# Side-chain swaps in a minibinder against cobalt-precorrin 5A hydrolase

The target was cobalt-precorrin 5A hydrolase from Nitrososphaerota: MSKSDCKGFLIISDKTIPYPQILERSVIYRPKTLVVGVGLHWDTSKDTIKEGLEFCLSKYSLSPKSVARFSSIKKEAQVAGLREIAEEMQVSVDYYEKQDLAGIAIPNPSDVVKNFEGTPSVSEASAIKSSGGTLVVEKQKFPPNLTIAIARISK

The starting minibinder had 86 residues: MKLSELIELLKKLSDDELSISTYKVGGKEVAIVRIGKLKPLEEISIETLKEAFKEGVNVVIVDVPVKLSEDFVKRVLEVFNEVFNQ

Predicted starting complex, target first:
């Protein structure tokens, strides 16, 4: 290898790769490694979630094909927008009770007060809980009714 | 491009640790380049590997939490050998 040229690449990555000289000779595999944690209101629409997710994925150079599932807190009434985007993307949603998310270490604990349920940030905590891993996108706010965090799955 | 050039490009992409292993199978070389630390996840299908190797792939770049176990490396090398030494 050190004496010969790299002729072609198999890329196994959840990230977009910006180098045309690599991409032009590549076969790309996109394993489903990303959990998208969302904090939302009852009325947060599918389009709001989709736009926020697209912003986060683009900003952090992550492939939407690598989204494995969504995660959030369980609510009395289901949020139709979340179900709709998950259906569109053909992924599941992991829902958690408030006590399941309590005690999870998160980088932005000051937002717990704003959530007022005594839980850490829903977006970050649910993403960490569902993935068993670590955040690759810390909480992003999309006022008035959406937060997104993304964690990479660890087994 | 040369492997050294690939390594320099990948270092610009990420501050994560690179791990490079080269193997010689049936007189041909294949490199596996790992970015970051491994965690187990989903294995790549044998069919995906076969199609990539049939298209002339000789470098595998791994930038996800997929475990590069001895079994994974063994499977990659076995599929490579099957494609190029039938």
């Amino acid at each position: 290898m050190s004496k010969s040229d790299c002729k072609g690449f198999l890329i196994i990555s959840d990230k977009t790769i910006p180098y045309p000289q690599i991409l032009e000779r590549s076969v790309i595999y996109r394993p489903k490694t990303l959990v998208v944690g969302v904090g939302l209101h009852w009325d947060t629409s599918k389009d709001t979630i989709k736009e926020g997710l697209e912003f986060c994925l683009s900003k952090y150079s992550l492939s939407p094909k690598s989204v494995a599932r969504f995660s959030s807190i369980k609510k009395e009434a289901q949020v139709a927008g979340l179900r709709e985007i998950a259906e569109e993307m053909q992924v599941s949603v992991d829902y958690y009770e408030k006590q399941d998310l309590a005690g999870i270490a998160i980088p932005n604990p000051s937002d717990v007060v704003k959530n007022f349920e005594g839980t850490p940030s829903v977006s970050e905590a649910s993403a960490i809980k569902s993935s068993g891993g670590t955040l690759v996108v810390e909480k992003q706010k999309f006022p008035p009714n959406l937060t997104i965090a993304i964690a990479r799955i660890s087994k | 491009m040369k492997l050294s050039e690939l390594i320099e490009l990948l270092k610009k992409l990420s501050d994560d640790e690179l791990s490079i292993s080269t193997y010689k199978v049936g007189g041909k070389e294949v490199a596996i380049v790992r970015i970051g630390k491994l965690k187990p996840l989903e294995e790549i299908s044998i069919e995906t590997l076969k199609e990539a190797f049939k298209e002339g792939v000789n470098v595998v770049i791994v930038d996800v939490p997929v475990k590069l176990s001895e079994d994974f490396v063994k499977r990659v090398l076995e599929v490579f050998n099957e494609v190029f030494n039938q």

All structures, and every judgment of whether a swap raised, lowered or preserved binding, were computed rather than measured.

1. With I61S, the binder was predicted to hold the target less avidly than its parent, the starting design. In the binder's third strand, I61 had packed against target I11 and made backbone hydrogen bonds with target L10 and I12. The mutant could not be placed reliably and was dropped. Serine can make the same backbone bonds, so the pairing probably needed a nonpolar side chain's support.

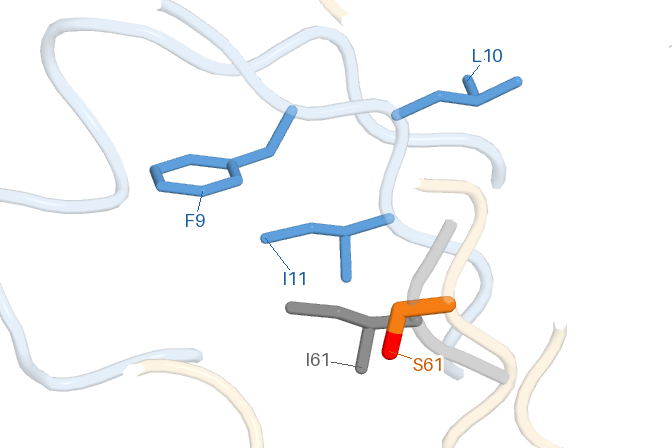
I61S beside target F9, L10 and I11, with the old side chain gray, the new one orange and target residues blue. These views use one predicted model apiece and draw its polar contacts as dashes; a bond that most other predictions lack is treated as absent in the text.

2. V64T seemed neutral for predicted binding and was not kept. Binder V64, in a loop, had touched target I12, S13, D14, P31 and T33. Threonine, similar in shape but more polar, retained only P31, and binder L3 and T22 lost target M1. These contacts apparently added little overall.

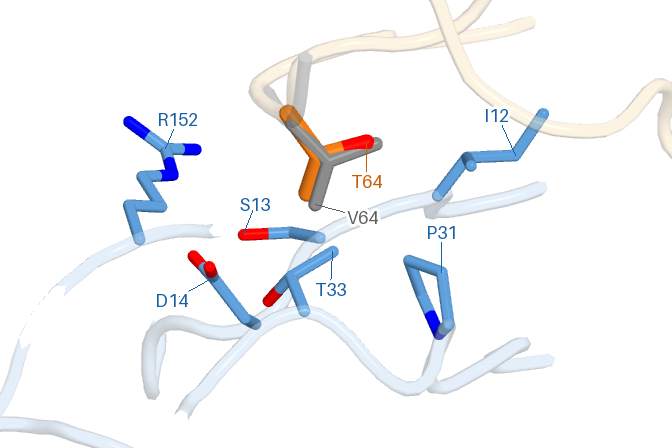
V64T among target I12, S13, D14, P31, T33 and R152.

3. V64R left computed affinity about where it was. The long, charged arginine held none of valine's contacts steadily, which again suggested a tolerant position despite its many neighbors. The parent stayed.

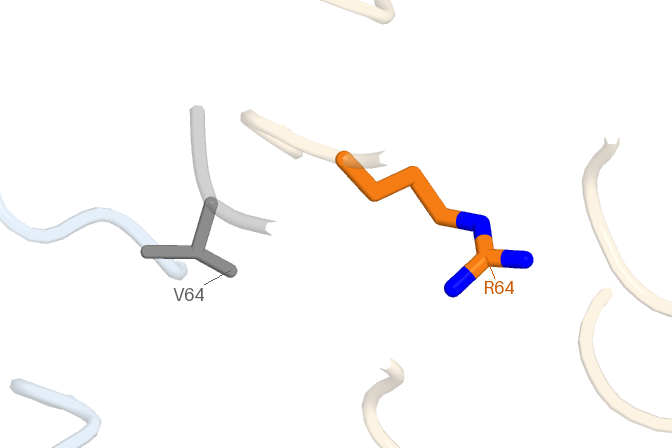
V64R, with the old binder laid onto the new pose and no target residue near enough to draw.

4. With V57F and V59Y, the binder was expected to bind far less avidly, and the pair was rejected. Binder loop residue V57 had rested on target G8, F9 and L10. Third-strand V59 had packed against target M1, C6 and F9 while its backbone paired with G8 and L10. No dependable complex emerged. Aromatic rings may have crowded the paired strands, though neither swap was tested alone.

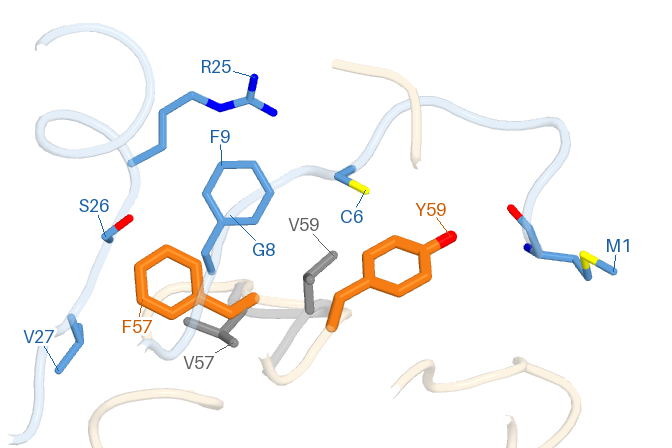
V57F and V59Y near target M1, C6, G8, F9 and V27.

5. K39V with L41I appeared to make little difference to modelled binding, and neither loop swap was kept. Binder K39 had only grazed target S154 and K155, so valine had little to lose. I41 gave up leucine's packing against target I153 for a faint touch on I12, and binder V64 lost target T33.

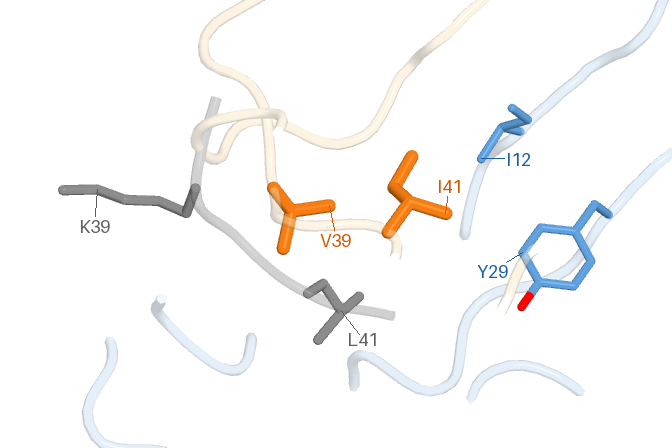
K39V and L41I with target I12 and Y29, the old binder laid onto the new pose.

6. L41G with V57A improved predicted affinity, and this mutant became the parent. Both binder loop residues shrank: G41 let go of target I153, and A57 kept target F9 but not G8 or L10. Elsewhere, binder T48 gained target Y29, while binder M1 lost target F9. Smaller side chains may have let the binder settle differently, but the contacts did not clearly explain the gain or assign it to either swap.

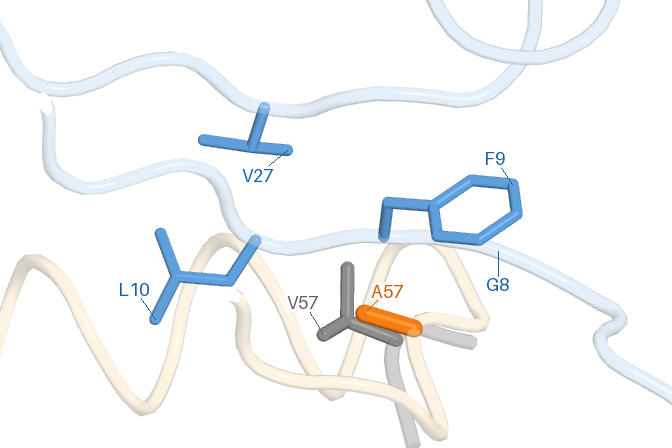
V57A beside target G8, F9, L10 and V27.

7. With K2L, the binder was predicted to bind much as before, so the parent stayed. In the binder's opening loop, K2 had formed a salt bridge with target D5. Leucine merely brushed target K3 through C6, but binder M1 gained a backbone hydrogen bond to target D5. That bond may have compensated, or the bridge may have been worth little, as is common where water competes for charges.

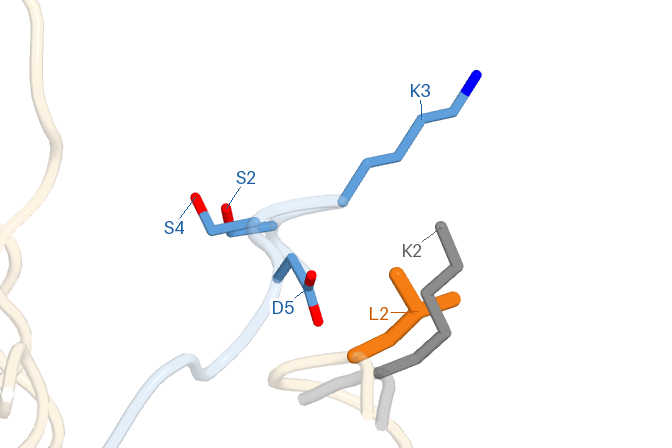
K2L near target S2, K3, S4 and D5.

8. T48I seemed to help binding in the model and was carried forward. This position in the binder's second helix lay against target Y29 both before and after, while binder L3 lost a backbone hydrogen bond with target S4. Isoleucine replaces threonine's hydroxyl with hydrocarbon, which plausibly suited the aromatic ring better and avoided the cost of burying a polar group.

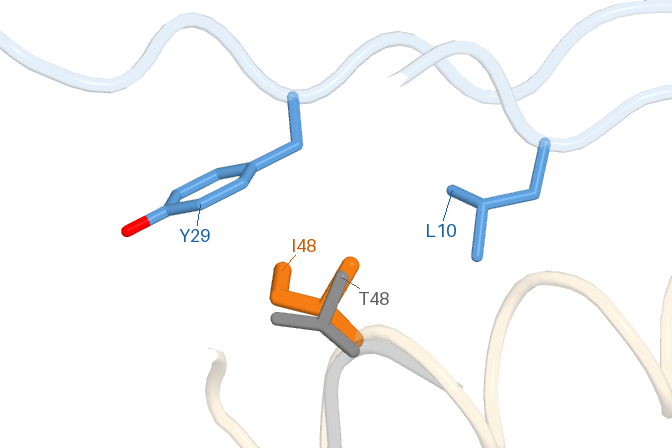
T48I beside target L10 and Y29.

9. L13Y left predicted affinity essentially unchanged, and the parent stayed. In the binder's first helix, L13 had contacted target P18 and Y19, whereas tyrosine lay against K15, I17 and P18. Binder L3 regained its bond with target S4, and binder E42 reached target K155. The larger ring apparently traded one patch for another of similar value.

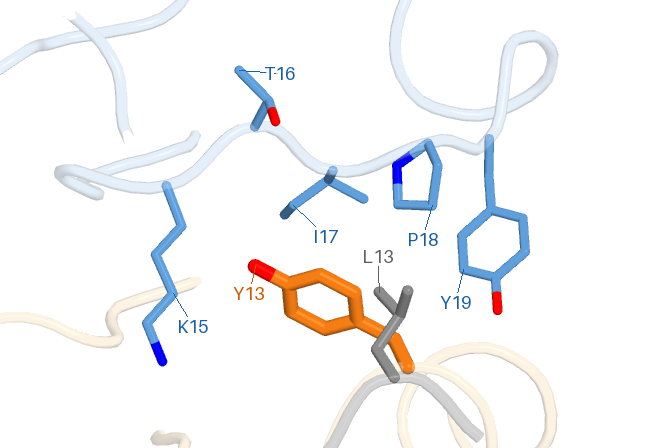
L13Y alongside target K15, I17, P18 and Y19.

10. With M1Q and V59A, the binder was expected to bind less avidly, and both were discarded. Binder M1 had packed against target C6 and Q21 and shared a backbone hydrogen bond with C6; glutamine made only glancing contacts. Binder A59 kept its strand pairing and target F9 but lost target C6, as did binder L6. Uncovering that cysteine was a plausible cost, to which either swap could have contributed.

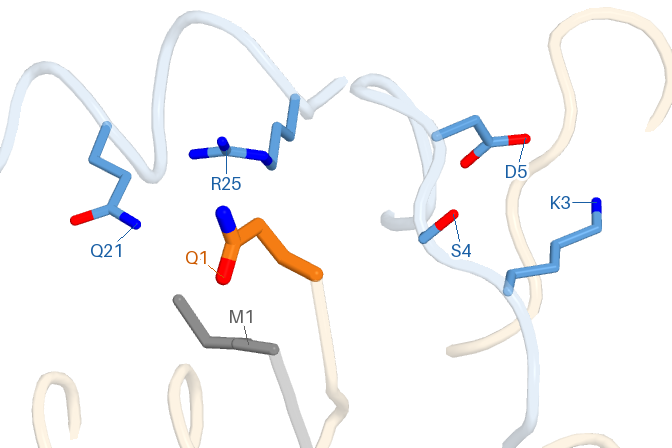
M1Q near target S4, D5, Q21 and R25, with the old binder laid onto the new pose.

11. L3R with L9F, both in the first helix, appeared to hurt modelled binding and was set aside. Binder L3 had packed against target C6, which arginine scarcely reached. Binder F9 kept target Y19, adding a backbone hydrogen bond to it and packing with Q21 and I22. However, binder M1, L13 and V62 lost packing with target C6, P18 and I12, respectively. Those losses may have outweighed the ring's new contacts.

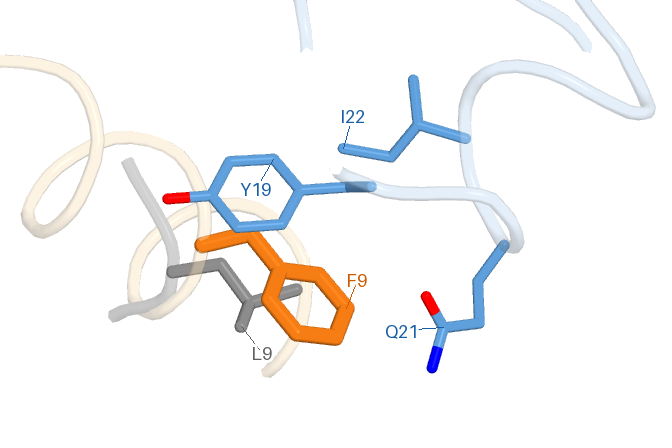
L9F beside target Y19, Q21 and I22.

12. N58H with V60W weakened computed affinity, so the parent stayed. The side chain of binder loop residue N58 had hydrogen-bonded to the backbone of target D5, K7 and G8, a job that suits a small amide able to both donate and accept. Histidine kept only the bond between its backbone and G8. Third-strand W60 contacted target L10 as valine had, while binder M1 and L6 lost packing with target C6. Either the missing bonds or the added bulk could have been responsible.

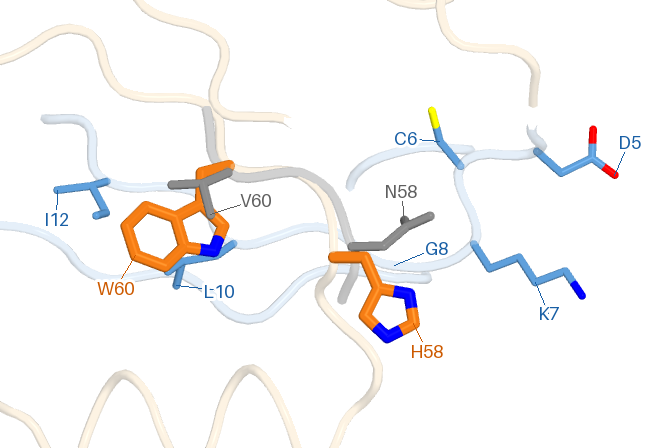
N58H and V60W with target D5, K7, G8 and L10.

13. With L6W, the binder was predicted to bind far less avidly, and leucine was retained. From the binder's first helix, L6 had fitted against target C6, F9 and I22. The mutant had no trustworthy placement, suggesting that tryptophan was too large for this nonpolar patch.

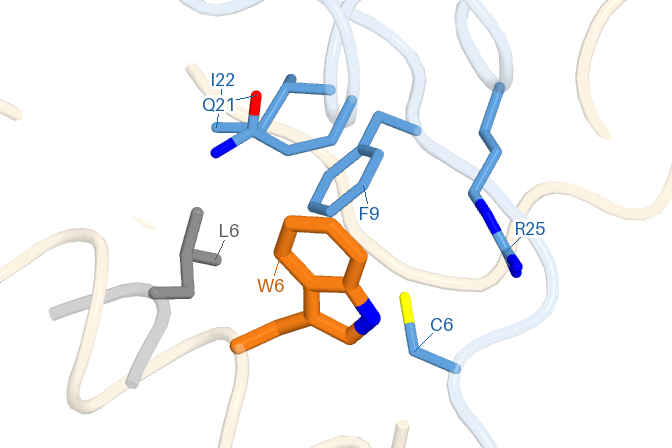
L6W among target C6, F9, Q21, I22 and R25.

14. L13Y with E42V seemed to help predicted binding, and the pair became the parent. Binder Y13 now lay against target Y19, P20 and Q21 and hydrogen-bonded to Q21. Binder loop residue E42 had only skimmed the target, whereas nonpolar valine packed against target P31, T33 and I153. Binder L10 and I35 also gained target Y19, as binder L9 shifted from there to Q21. Since L13Y alone had been neutral on the same parent, E42V apparently made the difference, by itself or together with the tyrosine.

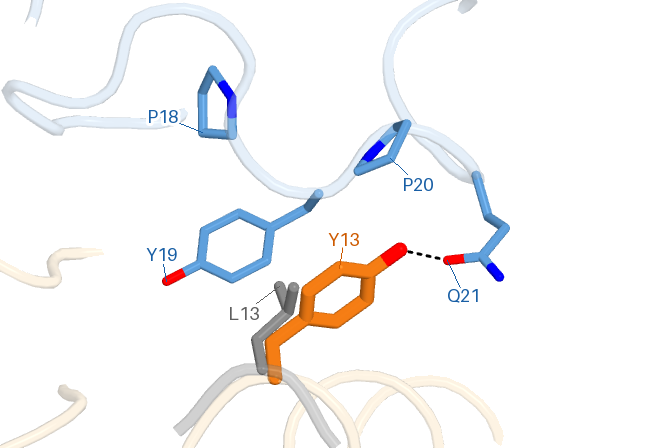
L13Y beside target P18, Y19, P20 and Q21.

15. L10I with E29A left expected affinity about the same, and neither was kept. In the binder's first helix, I10 preserved leucine's contact with target Y19. In its second strand, A29 gave up glutamate's hydrogen bonds to target S2 and S4, which suggested that those bonds were dispensable.

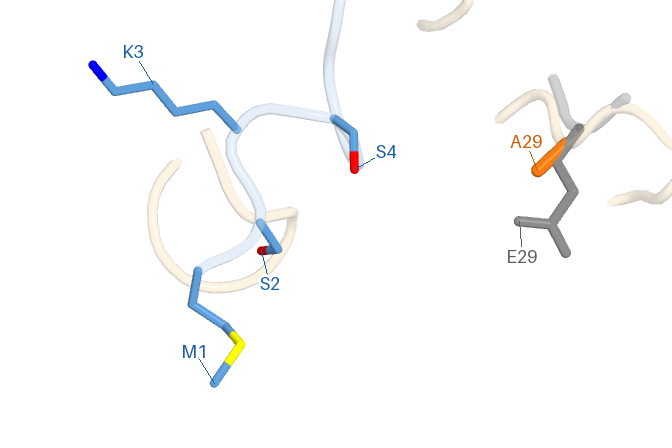
E29A near target M1, S2, K3 and S4.

16. With I35G and L49A, the binder was predicted to hold the target far less avidly, and the pair was dropped. Second-strand I35 had rested on target Y19, while second-helix L49 had hardly reached target L10. The mutant yielded no reliable complex. Such modest contacts did not readily explain so large a loss; removing both hydrophobic side chains may have undermined the binder's own fold.

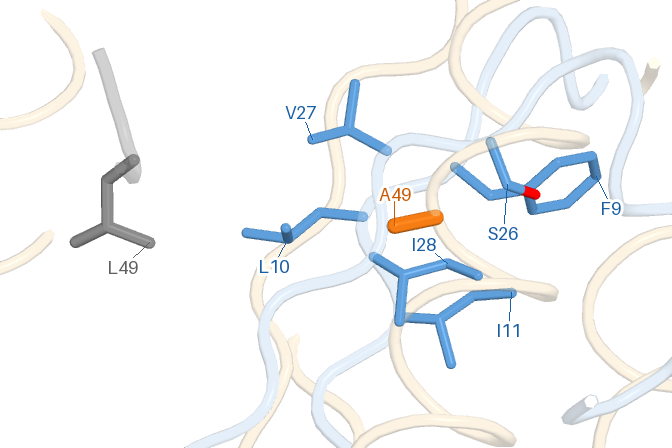
L49A with target F9, L10, I11 and V27, the mutant laid onto the parent's pose.

17. I48L with V66I appeared to hurt computed binding, so the parent stayed. Binder L48 kept target Y29 and added L10, while loop residue I66 lost valine's faint touch on target I12. Farther away, binder Y13 lost target P20 and its hydrogen bond to Q21, and binder L9 replaced binder L10 against target Y19. One or both of these conservative swaps may have shifted how the first helix sat.

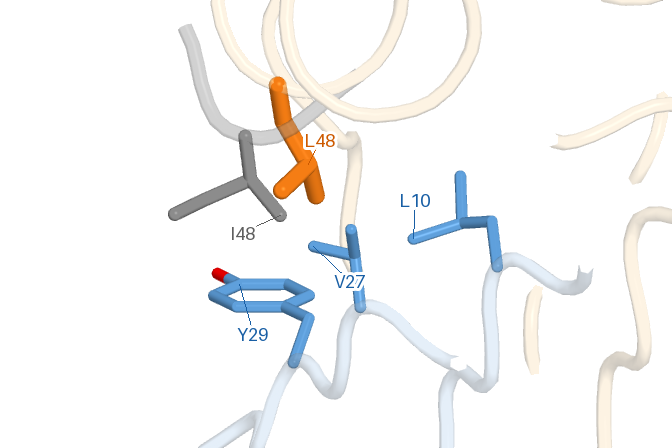
I48L beside target L10, V27 and Y29.

The best design was mutant 14, which carried L13Y, L41G, E42V, T48I and V57A and was predicted to bind far better than the start: MKLSELIELLKKYSDDELSISTYKVGGKEVAIVRIGKLKPGVEISIEILKEAFKEGANVVIVDVPVKLSEDFVKRVLEVFNEVFNQ

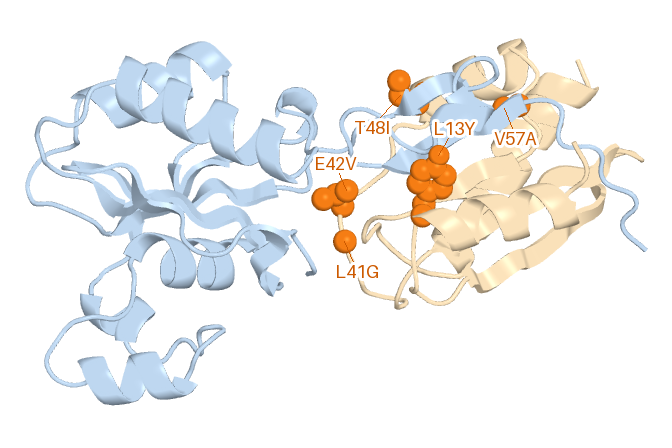
The final complex, with the target pale blue, the binder pale orange and side chains that differ from the start as orange spheres.

The predictions favored a binder whose residues 58 to 63 paired backbones with target G8, L10 and I12, with asparagine at 58 and branched nonpolar side chains at 59 to 61. They also favored covering target C6, F9 and I22 with the hydrophobic binder residues M1, L3 and L6. Around that center, they preferred isoleucine at 48 against target Y29, small residues at 41 and 57 as a pair, and valine at 42 against target P31, T33 and I153, accompanied by tyrosine at 13.

Binder positions 2, 29, 39 and 64 tolerated the swaps tried. The predictions argued against serine at 61 and tryptophan at 6. On the less certain evidence of paired swaps, they also argued against aromatic bulk at 57 to 60, polar residues at 1 and 3, stripping the side chains from 35 and 49, and combining leucine at 48 with isoleucine at 66.